The binder covers a patch of strands and loops on PerR, a transcriptional regulator from Clostridium acetobutylicum, and reaches across to its C-terminal tail. All structures and binding outcomes here are computed predictions, not experimental measurements.

Target: MNDISTIFKEKKLKLTPQRIAVYKYLKSTHEHPSAETIYKAIQSDYPTMSLATVYKALKTLAEVHLIQELNVGEGNFRYDANSSSHPHIQCLSCGKVDDIMGITFDNLNKDVSSHTDYDVISNKLYFYGICKDCKDKA

Starting antibody Fv: VH: EVQLVQSGAEVKKPGSSVKVSCKASGGTSGLSSISWVRQAPGQGLEWMGVIIPIVQLANYAQKFQGRVTITADESTSTAYMELSSLRSEDTAVYYCARKQGLRSPKEYWGQGTLVTVSS VL: NFMLTQPHSVSESPGKTVTISCTRSSGEIEKYYVQWYQQRPGSAPTTVIYEDDKRPSGVPDRFSGSIDSSSNSASLTISGLKTEDEADYYCQSGDVIKLIFVFGGGTKLTVL

The two are predicted to dock like this:
């Protein structure tokens, strides 16, 4: 496991207890927690940390691409420590957002680069569908 | 909080078309569904159709298929309902209603637009 | 391709309980969610029940919804009736996969 200190140093990010706490929690879960969920999960270890401080840490971590923000609509966000480009899918009925695992689009940026003048740096893939629960009770 | 403001009342002749607008205030990004519902004088609610702008899918009640077109302009947060080949029985109040998803607990309704079809 | 049938009118005294039925003509009602709407004269409808039995924020807990699979029907129950409950009530159901929805014919509630 890479030391968090090394990862932060590579991104030129100052080591603060708040950033470490938030990042460590996100690395420990496969869930896509909200800021409030993260806050509650780390509050026992950091009882003086405010929700506002959690938001600031999340924003900084997203700006340096250590985490990903997922817009679930109406200004709501979820957070994912897997910052690699991977697809997400949202249910058109209930609005939940899931990861699509077991499929890769590793060549997508390269393929697009051969059809444009741009140096393609990144992509975001979002799919839409109807989840199992919403199919079972429409 | 979202508010839906519809275009004003219209008087139309039989055989013409009407296009009613429905503008959402307060910003509307991400998943949404916009339904159109009408109510003739003294009558019940009648579902006409729905659009999901982010995926550009629309569907209509069979009764209106071929006469109704529902569209949305995401850049202006505005949905439209166009009804063609108007008849006197199309006289009604036309409502738009907006949800985040098809099943969202929060549903916002416009104020209604009276369309009168008379010769 | 289905209809939702409601009684045309119901009436009851203040403080009492009323139940408004909504019967689905084809398909199993339990496989689709039911919403209930209240409409007062001159106003747009408002949701009083969603997802069969859930209340939106601000709706009093004397409003409740239920499903009866044996009669293929949904019900809206209003307890402790108040004069301000006098309105038209509509059920709605549909199919999110086919993107079709249907309203019931509506029920006029009179509070005597």
């Amino acid at each position: 496991m890479n030391d968090i200190s090394t990862i932060f140093k590579e991104k030129k990010l100052k080591l603060t207890p708040q950033r470490i706490a938030v990042y460590k929690y996100l690395k420990s879960t496969h869930e896509h927690p909200s800021a409030e969920t993260i806050y509650k999960a780390i509050q026992s270890d950091y009882p003086t940390m405010s929700l506002a401080t959690v938001y600031k840490a999340l924003k900084t971590l997203a700006e340096v691409h250590l985490i990903q923000e997922l817009n679930v609509g109406e200004g709501n966000f979820r957070y994912d420590a897997n910052s690699s480009s991977h697809p997400h899918i949202q249910c058109l009925s209930c609005g939940k957002v899931d990861d699509i695992m077991g499929i890769t689009f590793d060549n997508l940026n390269k393929d697009v680069s051969s059809h444009t003048d741009y140096d393609v740096i990144s992509n975001k893939l979002y799919f839409y569908g109807i989840c199992k629960d919403c199919k079972d009770k429409a | 909080e979202v508010q839906l403001v519809q275009s004003g009342a219209e008087v139309k002749k039989p055989g013409s078309s009407v296009k009613v607008s429905c503008k959402a205030s307060g910003g509307t990004s991400g998943l949404s569904s916009i339904s159109w519902v009408r109510q003739a004088p003294g009558q019940g609610l009648e579902w006409m159709g729905v659009i999901i702008p982010i995926v550009q899918l629309a569907n209509y009640a069979q009764k209106f298929q071929g006469r109704v077109t529902i569209t949305a302009d995401e850049s202006t947060s505005t949905a439209y309902m166009e009804l063609s080949s108007l008849r006197s029985e199309d006289t009604a109040v036309y409502y738009c209603a907006r949800k985040q998803g098809l099943r969202s607990p929060k549903e916002y309704w416009g104020q209604g637009t009276l369309v009168t079809v008379s010769s | 391709n289905f209809m939702l049938t409601q009684p045309h009118s119901v009436s009851e005294s203040p403080g009492k309980t009323v139940t408004i039925s909504c019967t689905r003509s084809s398909g199993e009602i339990e496989k689709y969610y039911v919403q209930w709407y209240q409409q007062r004269p001159g106003s747009a409808p408002t949701t009083v029940i969603y997802e069969d039995d859930k209340r939106p924020s601000g709706v009093p807990d004397r409003f409740s919804g239920s499903i009866d699979s044996s009669s293929n029907s949904a019900s809206l129950t209003i307890s402790g009736l108040k004069t301000e409950d006098e309105a038209d009530y509509y059920c709605q159901s549909g199919d999110v996969i086919k993107l079709i929805f249907v309203f019931g014919g509506g029920t006029k509630l009179t509070v005597l």

Numbering runs sequentially along each chain, not by an antibody scheme. Heavy-chain L31, I52, I54 and V55 gather around target L92 and Y128. In CDR-H3, heavy-chain L102 and R103 pair with the backbone of target L92 and S93, while heavy-chain R98 forms a salt bridge with target E74. The light chain holds the target's tail at K135, K137 and A138. Each variant is built on the best design so far, the incumbent.

## Variant 1

The binder with heavy-chain L31Y and Q100M and light-chain D95W is predicted to underperform the incumbent. Heavy-chain L31 originally rests against target Q90 and L92, and heavy-chain Q100 hydrogen-bonds to the target V72 backbone. The new aromatics may crowd the interface, but the variant cannot be placed reliably.

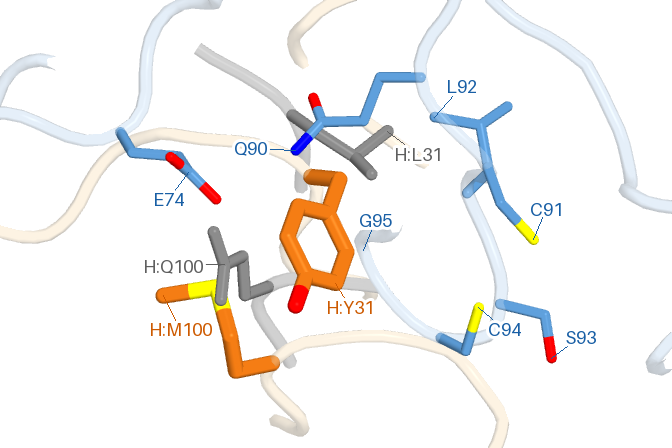
Heavy-chain L31Y and Q100M near target E74, Q90 and L92, with old side chains gray, new ones orange and target residues blue. Here and below, any dashes link polar atoms that lie close in one sampled model; the discussion ignores those that don't recur across predictions.

## Variant 2

The binder bearing heavy-chain L31Q and I54Y and light-chain Y32E is expected to engage PerR less tightly than the incumbent. The original residues cover target L92, Y128 and A138, respectively. Added polarity may suit those surfaces poorly, although the new geometry is uncertain.

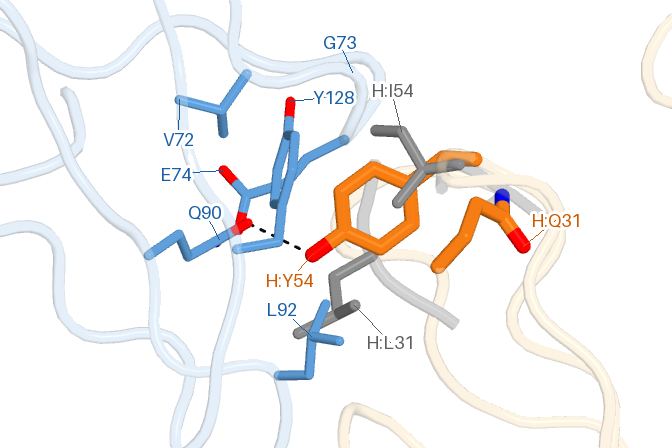
Heavy-chain I54Y and L31Q near target L92 and Y128, with the old binder overlaid on the new pose.

## Variant 3

Heavy-chain A58T with light-chain D53S and I97V does essentially nothing to predicted binding. The first two positions make no lasting contact, and the shorter valine still reaches target K135. The mutations are not kept.

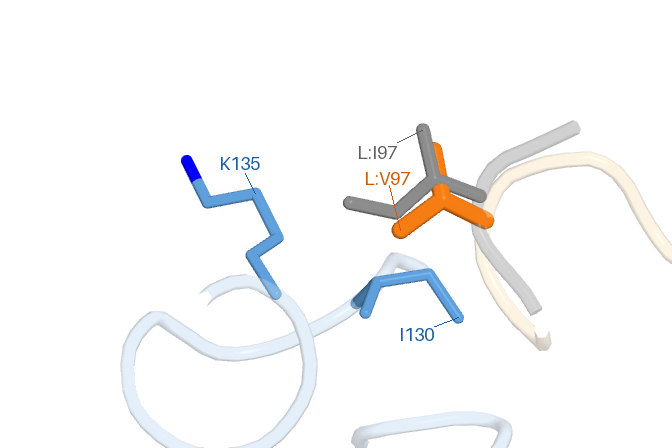
Light-chain I97V beside target I130 and K135.

## Variant 4

With heavy-chain R98K and R103L and light-chain G94W applied, modelled binding is reduced. The arginines normally supply the salt bridge to target E74 and a backbone hydrogen bond to target S93. With no dependable structure for the variant, I cannot say whether either survives.

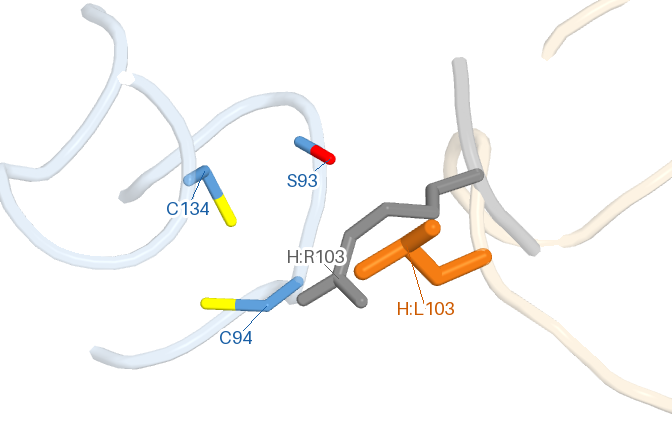
Heavy-chain R103L beside target S93, C94 and C134.

## Variant 5

Introduced into the incumbent, heavy-chain I54V and G101I and light-chain G94H produce no net change in predicted binding. Heavy-chain I101 lies along target S93, C94 and G95, where glycine offered little, and light-chain H94 hydrogen-bonds to the target A138 backbone. Losing the salt bridge to target E74 and the packing of heavy-chain L31 may offset these gains.

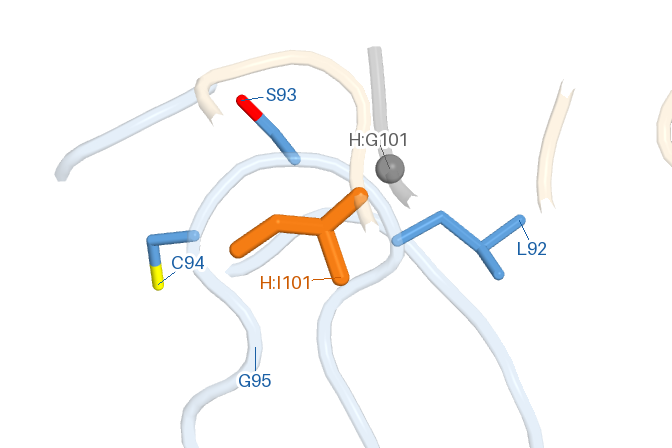
Heavy-chain G101I along target L92 to G95.

## Variant 6

If heavy-chain L31V and Q100E are made, the binder is expected to bind equally well. Valine keeps target Q90 and L92 and adds Y128, while glutamate gives up the bond to target V72 and only grazes R78. New hydrogen bonds from heavy-chain T28 may compensate.

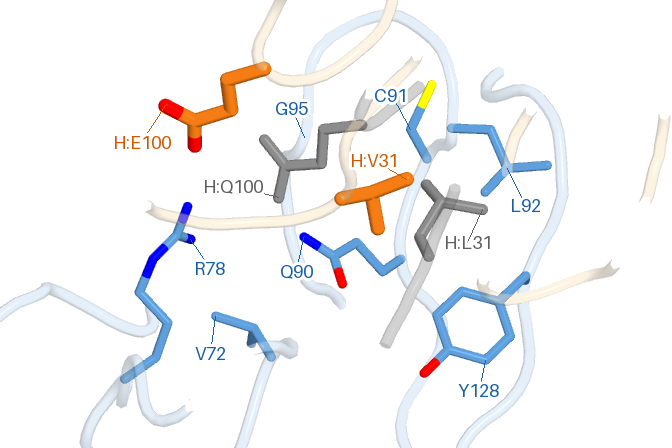
Heavy-chain L31V and Q100E with target V72, R78, L92 and Y128.

## Variant 7

The binder with heavy-chain I54W, L102T and R103Q underperforms the incumbent in the prediction. These mutations alter both a contact with target Y128 and the segment paired with target L92 and S93. No clear docking emerges to separate their effects.

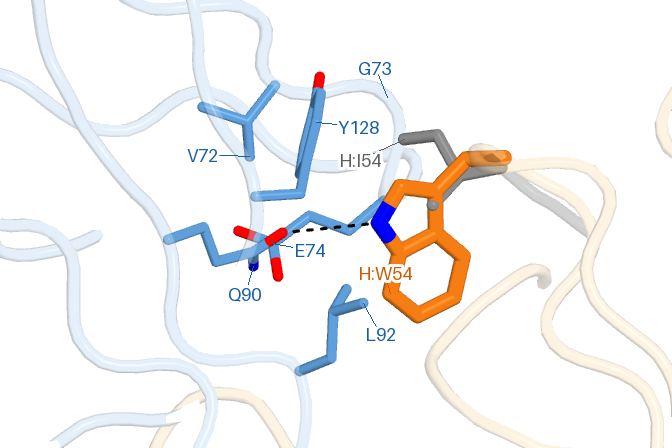
Heavy-chain I54W near target V72 and Y128, with the old binder superposed on the new pose.

## Variant 8

The binder bearing heavy-chain V55Y and R103E is predicted to engage PerR far less tightly. Tyrosine may overfill the valine's place against target L92 and Y128, and the charge reversal may unsettle CDR-H3 at target S93. The modelled complex is too uncertain to confirm either.

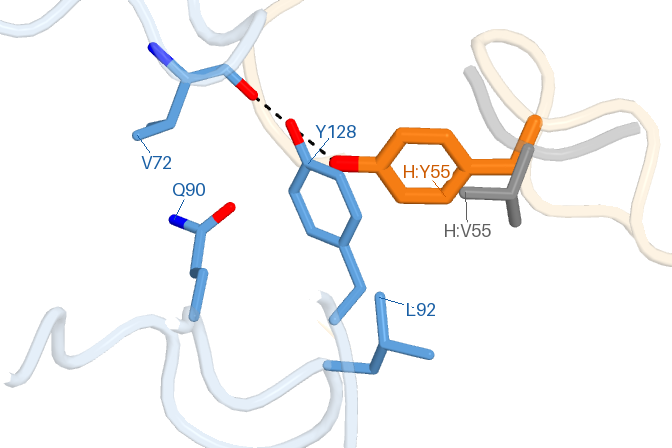
Heavy-chain V55Y near target L92 and Y128, with the old binder overlaid on the new pose.

## Variant 9

What heavy-chain L31I and R103E and light-chain Y32L do to computed binding is reduce it. The packing positions facing target L92 and A138 remain hydrophobic, so I suspect heavy-chain R103, whose replacement again accompanies a loss. The new contacts cannot be established.

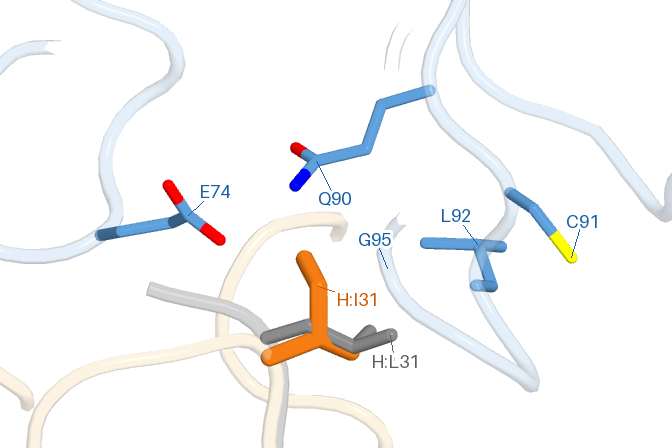
Heavy-chain L31I near target Q90 and L92, with the old binder superposed on the new pose.

## Variant 10

With light-chain K31E and G94W applied, predicted binding is maintained. Light-chain position 31 holds target A138 through its backbone, and glutamate preserves that bond. The tryptophan, like glycine, only brushes target A138, and its tolerance here points toward the arginine mutations in variant 4.

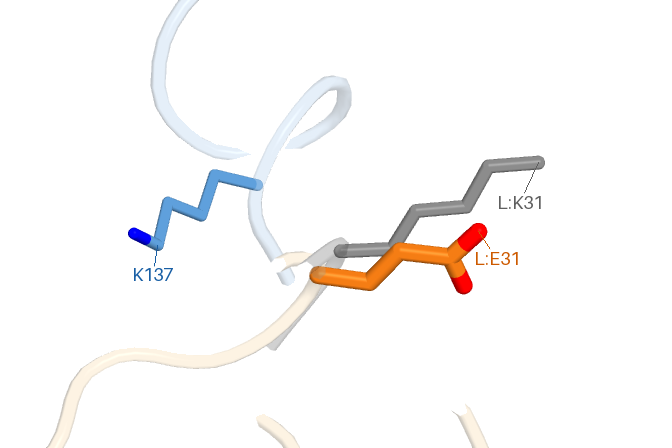
Light-chain K31E beside target K137.

## Variant 11

Heavy-chain I54W and S104A with light-chain Y32I produce no net change in modelled binding. Tryptophan spreads over target V72, G73 and Y128 and adds hydrogen bonds, so it can be accommodated. Meanwhile, light-chain I32 scarcely reaches the tail, heavy-chain L31 loses its packing, and the salt bridge to target E74 disappears.

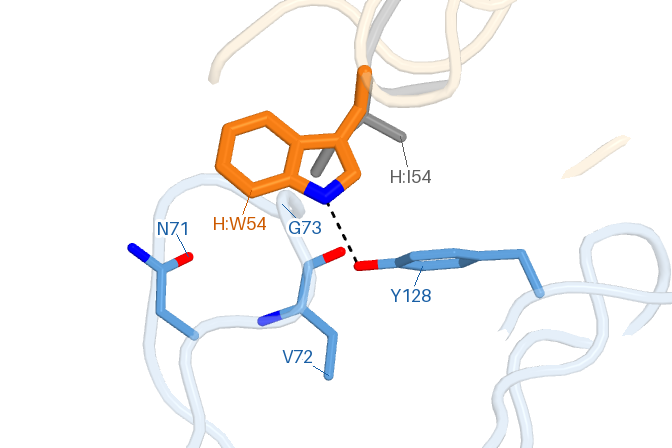
Heavy-chain I54W with target V72, G73 and Y128, the old binder overlaid on the new pose.

## Variant 12

If heavy-chain P53R and Q100V are made, the binder is predicted to bind equally well. The arginine finds no stable partner. Valine stays against target E74 without glutamine's hydrogen bond to target V72, again suggesting that this bond is dispensable.

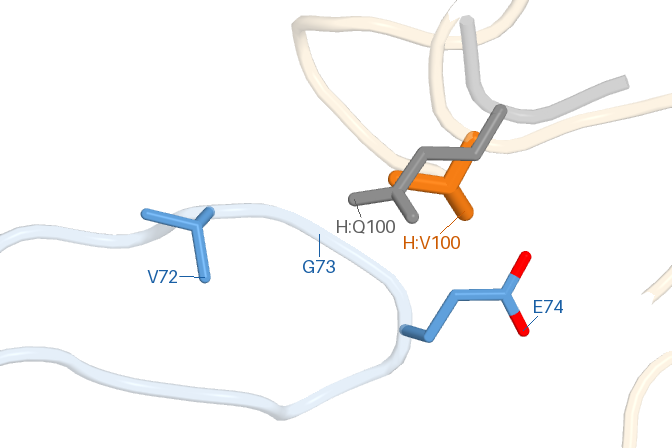
Heavy-chain Q100V beside target V72, G73 and E74.

## Variant 13

The binder with heavy-chain R98Y, L102M and R103W is expected to underperform the incumbent, still the starting design. Tyrosine cannot form the salt bridge to target E74, and the other mutations may distort the pairing with target L92 and S93. How this variant sits remains unresolved.

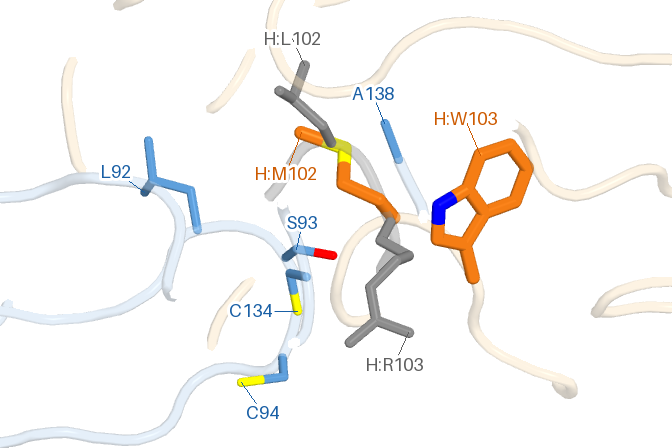
Heavy-chain L102M and R103W near target L92, S93 and C94.

## Variant 14

The binder bearing heavy-chain G101Y and light-chain D52Q is predicted to engage PerR more tightly, and becomes the incumbent. The tyrosine lies over target C94 and G95, as isoleucine did in variant 5, but also hydrogen-bonds to target E74 and R78. The glutamine forfeits the salt bridge to target K137. I suspect that the tyrosine's ring and hydroxyl drive the gain, though neither mutation is tested alone.

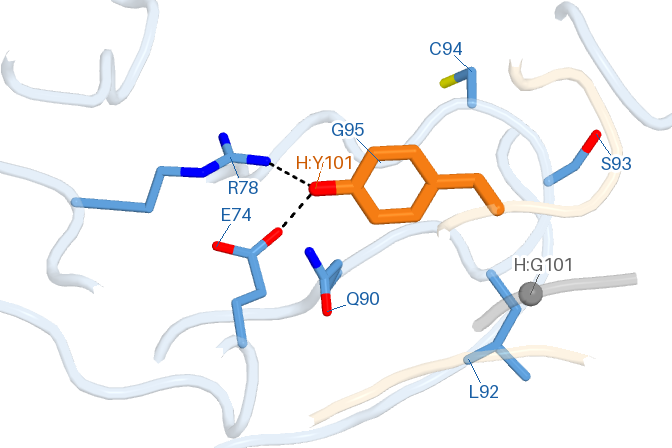
Heavy-chain G101Y among target E74, R78, C94 and G95.

## Variant 15

Heavy-chain L31I, Q56G and K106L together improve computed binding, and all are carried forward. Isoleucine only skims target G73, whereas leucine in the incumbent makes a backbone bond there and contacts target Q90 and L92. The other positions have no persistent target partner before or after, so the contacts do not explain the gain.

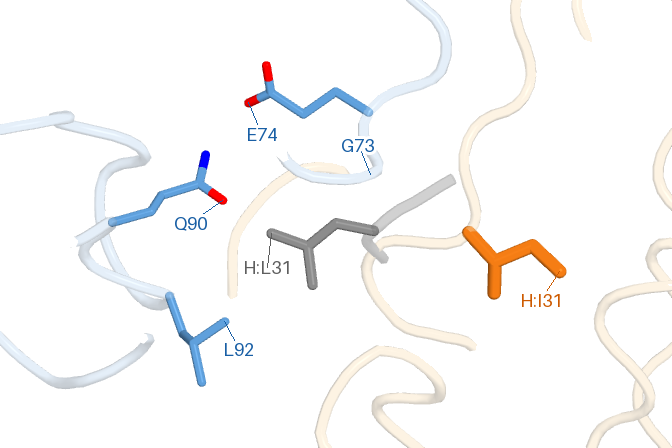
Heavy-chain L31I with target G73, Q90 and L92.

## Variant 16

With heavy-chain R103L and light-chain Q52Y and I97Y applied, predicted binding is sharply reduced. In the incumbent, heavy-chain R103 lies against target S93 and C94, and light-chain I97 against target K135 and A138. Removing the arginine or crowding the tail could be responsible, but there is no trustworthy arrangement to inspect.

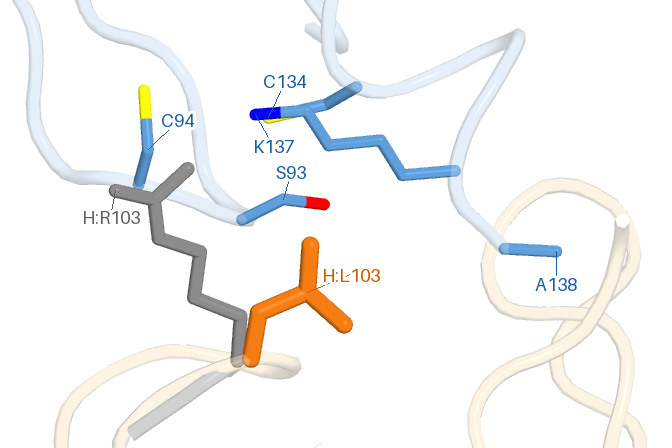
Heavy-chain R103L near target S93, C94 and C134.

## Variant 17

Introduced into the incumbent, heavy-chain I54D, L102G and R103L produce a large loss in modelled binding. Aspartate puts a charge where isoleucine meets target Y128, and glycine removes the side chain covering target L92. Along with the missing arginine, glycine may also loosen CDR-H3, although the binding mode is undetermined.

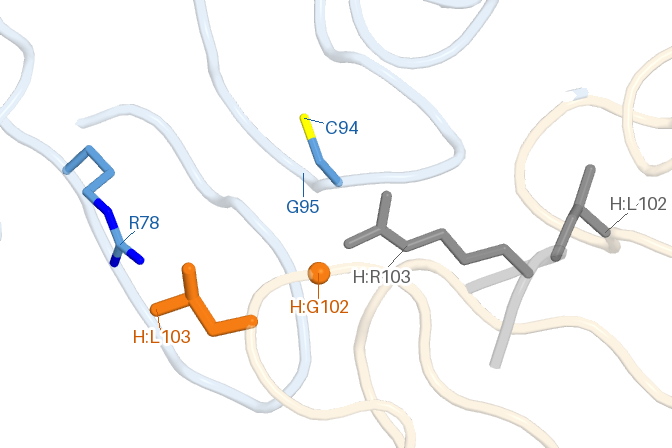
Heavy-chain L102G and R103L near target R78, C94 and G95, with the old binder superposed on the new pose.

## Variant 18

If heavy-chain S32A and S33A and light-chain I97V are made, the binder is predicted to bind better, and all three are kept. Valine retains target K135 but releases A138, and heavy-chain L102 regains its packing against target S93. Neither serine nor alanine contacts PerR consistently. Since the valine also appeared in neutral variant 3, the alanines may help indirectly by shaping the loops.

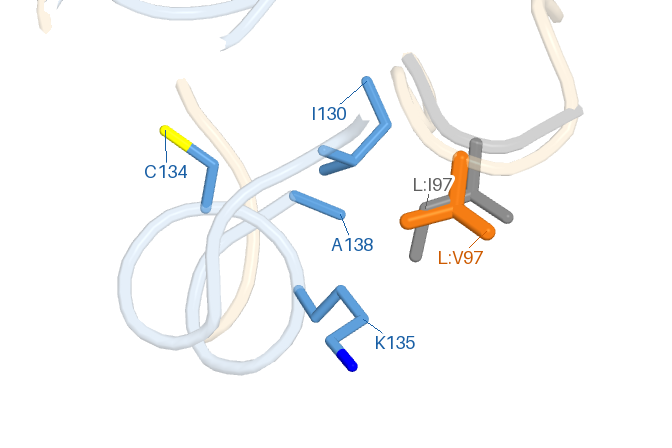
Light-chain I97V near target K135 and A138.

## What the target wants

Variant 18 is the best design overall, with far better predicted binding than the start and an interface modelled with moderate confidence. It carries heavy-chain L31I, S32A, S33A, Q56G, G101Y and K106L, plus light-chain D52Q and I97V.

Final design: VH: EVQLVQSGAEVKKPGSSVKVSCKASGGTSGIAAISWVRQAPGQGLEWMGVIIPIVGLANYAQKFQGRVTITADESTSTAYMELSSLRSEDTAVYYCARKQYLRSPLEYWGQGTLVTVSS VL: NFMLTQPHSVSESPGKTVTISCTRSSGEIEKYYVQWYQQRPGSAPTTVIYEQDKRPSGVPDRFSGSIDSSSNSASLTISGLKTEDEADYYCQSGDVVKLIFVFGGGTKLTVL

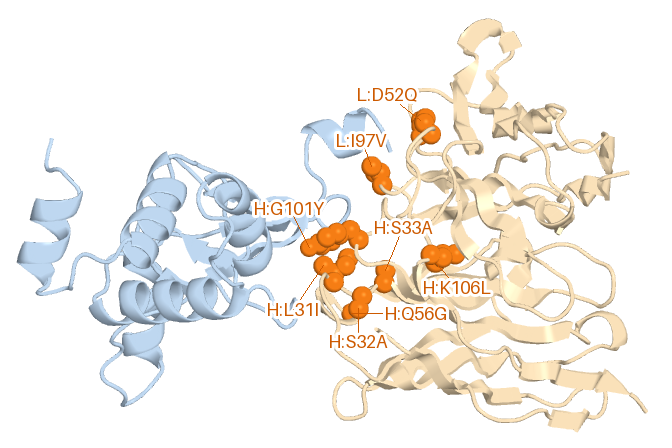
The final complex, with the target pale blue, the binder pale orange and side chains that differ from the start as orange spheres.

The predictions favor a CDR-H3 paired with the backbone of target L92 and S93. Its preferred heavy-chain residues are tyrosine at 101, combining packing with hydrogen bonds to target E74 and R78, leucine at 102 and arginine at 103. Alongside, hydrophobic side chains at heavy-chain 31, 52, 54 and 55 cover target L92 and Y128, and alanines at heavy-chain 32 and 33 accompany a gain. The target's tail is held by the backbone of light-chain K31 and by light-chain Y32, Y33, V96 and V97, with no apparent need for a salt bridge to target K137.

Above all, the predictions argue against replacing heavy-chain R103: every variant that does so fares worse, although each carries other mutations too. On thinner evidence, they also disfavor tyrosine at heavy-chain 31 or 55 or light-chain 97, aspartate at heavy-chain 54, and glycine at heavy-chain 102.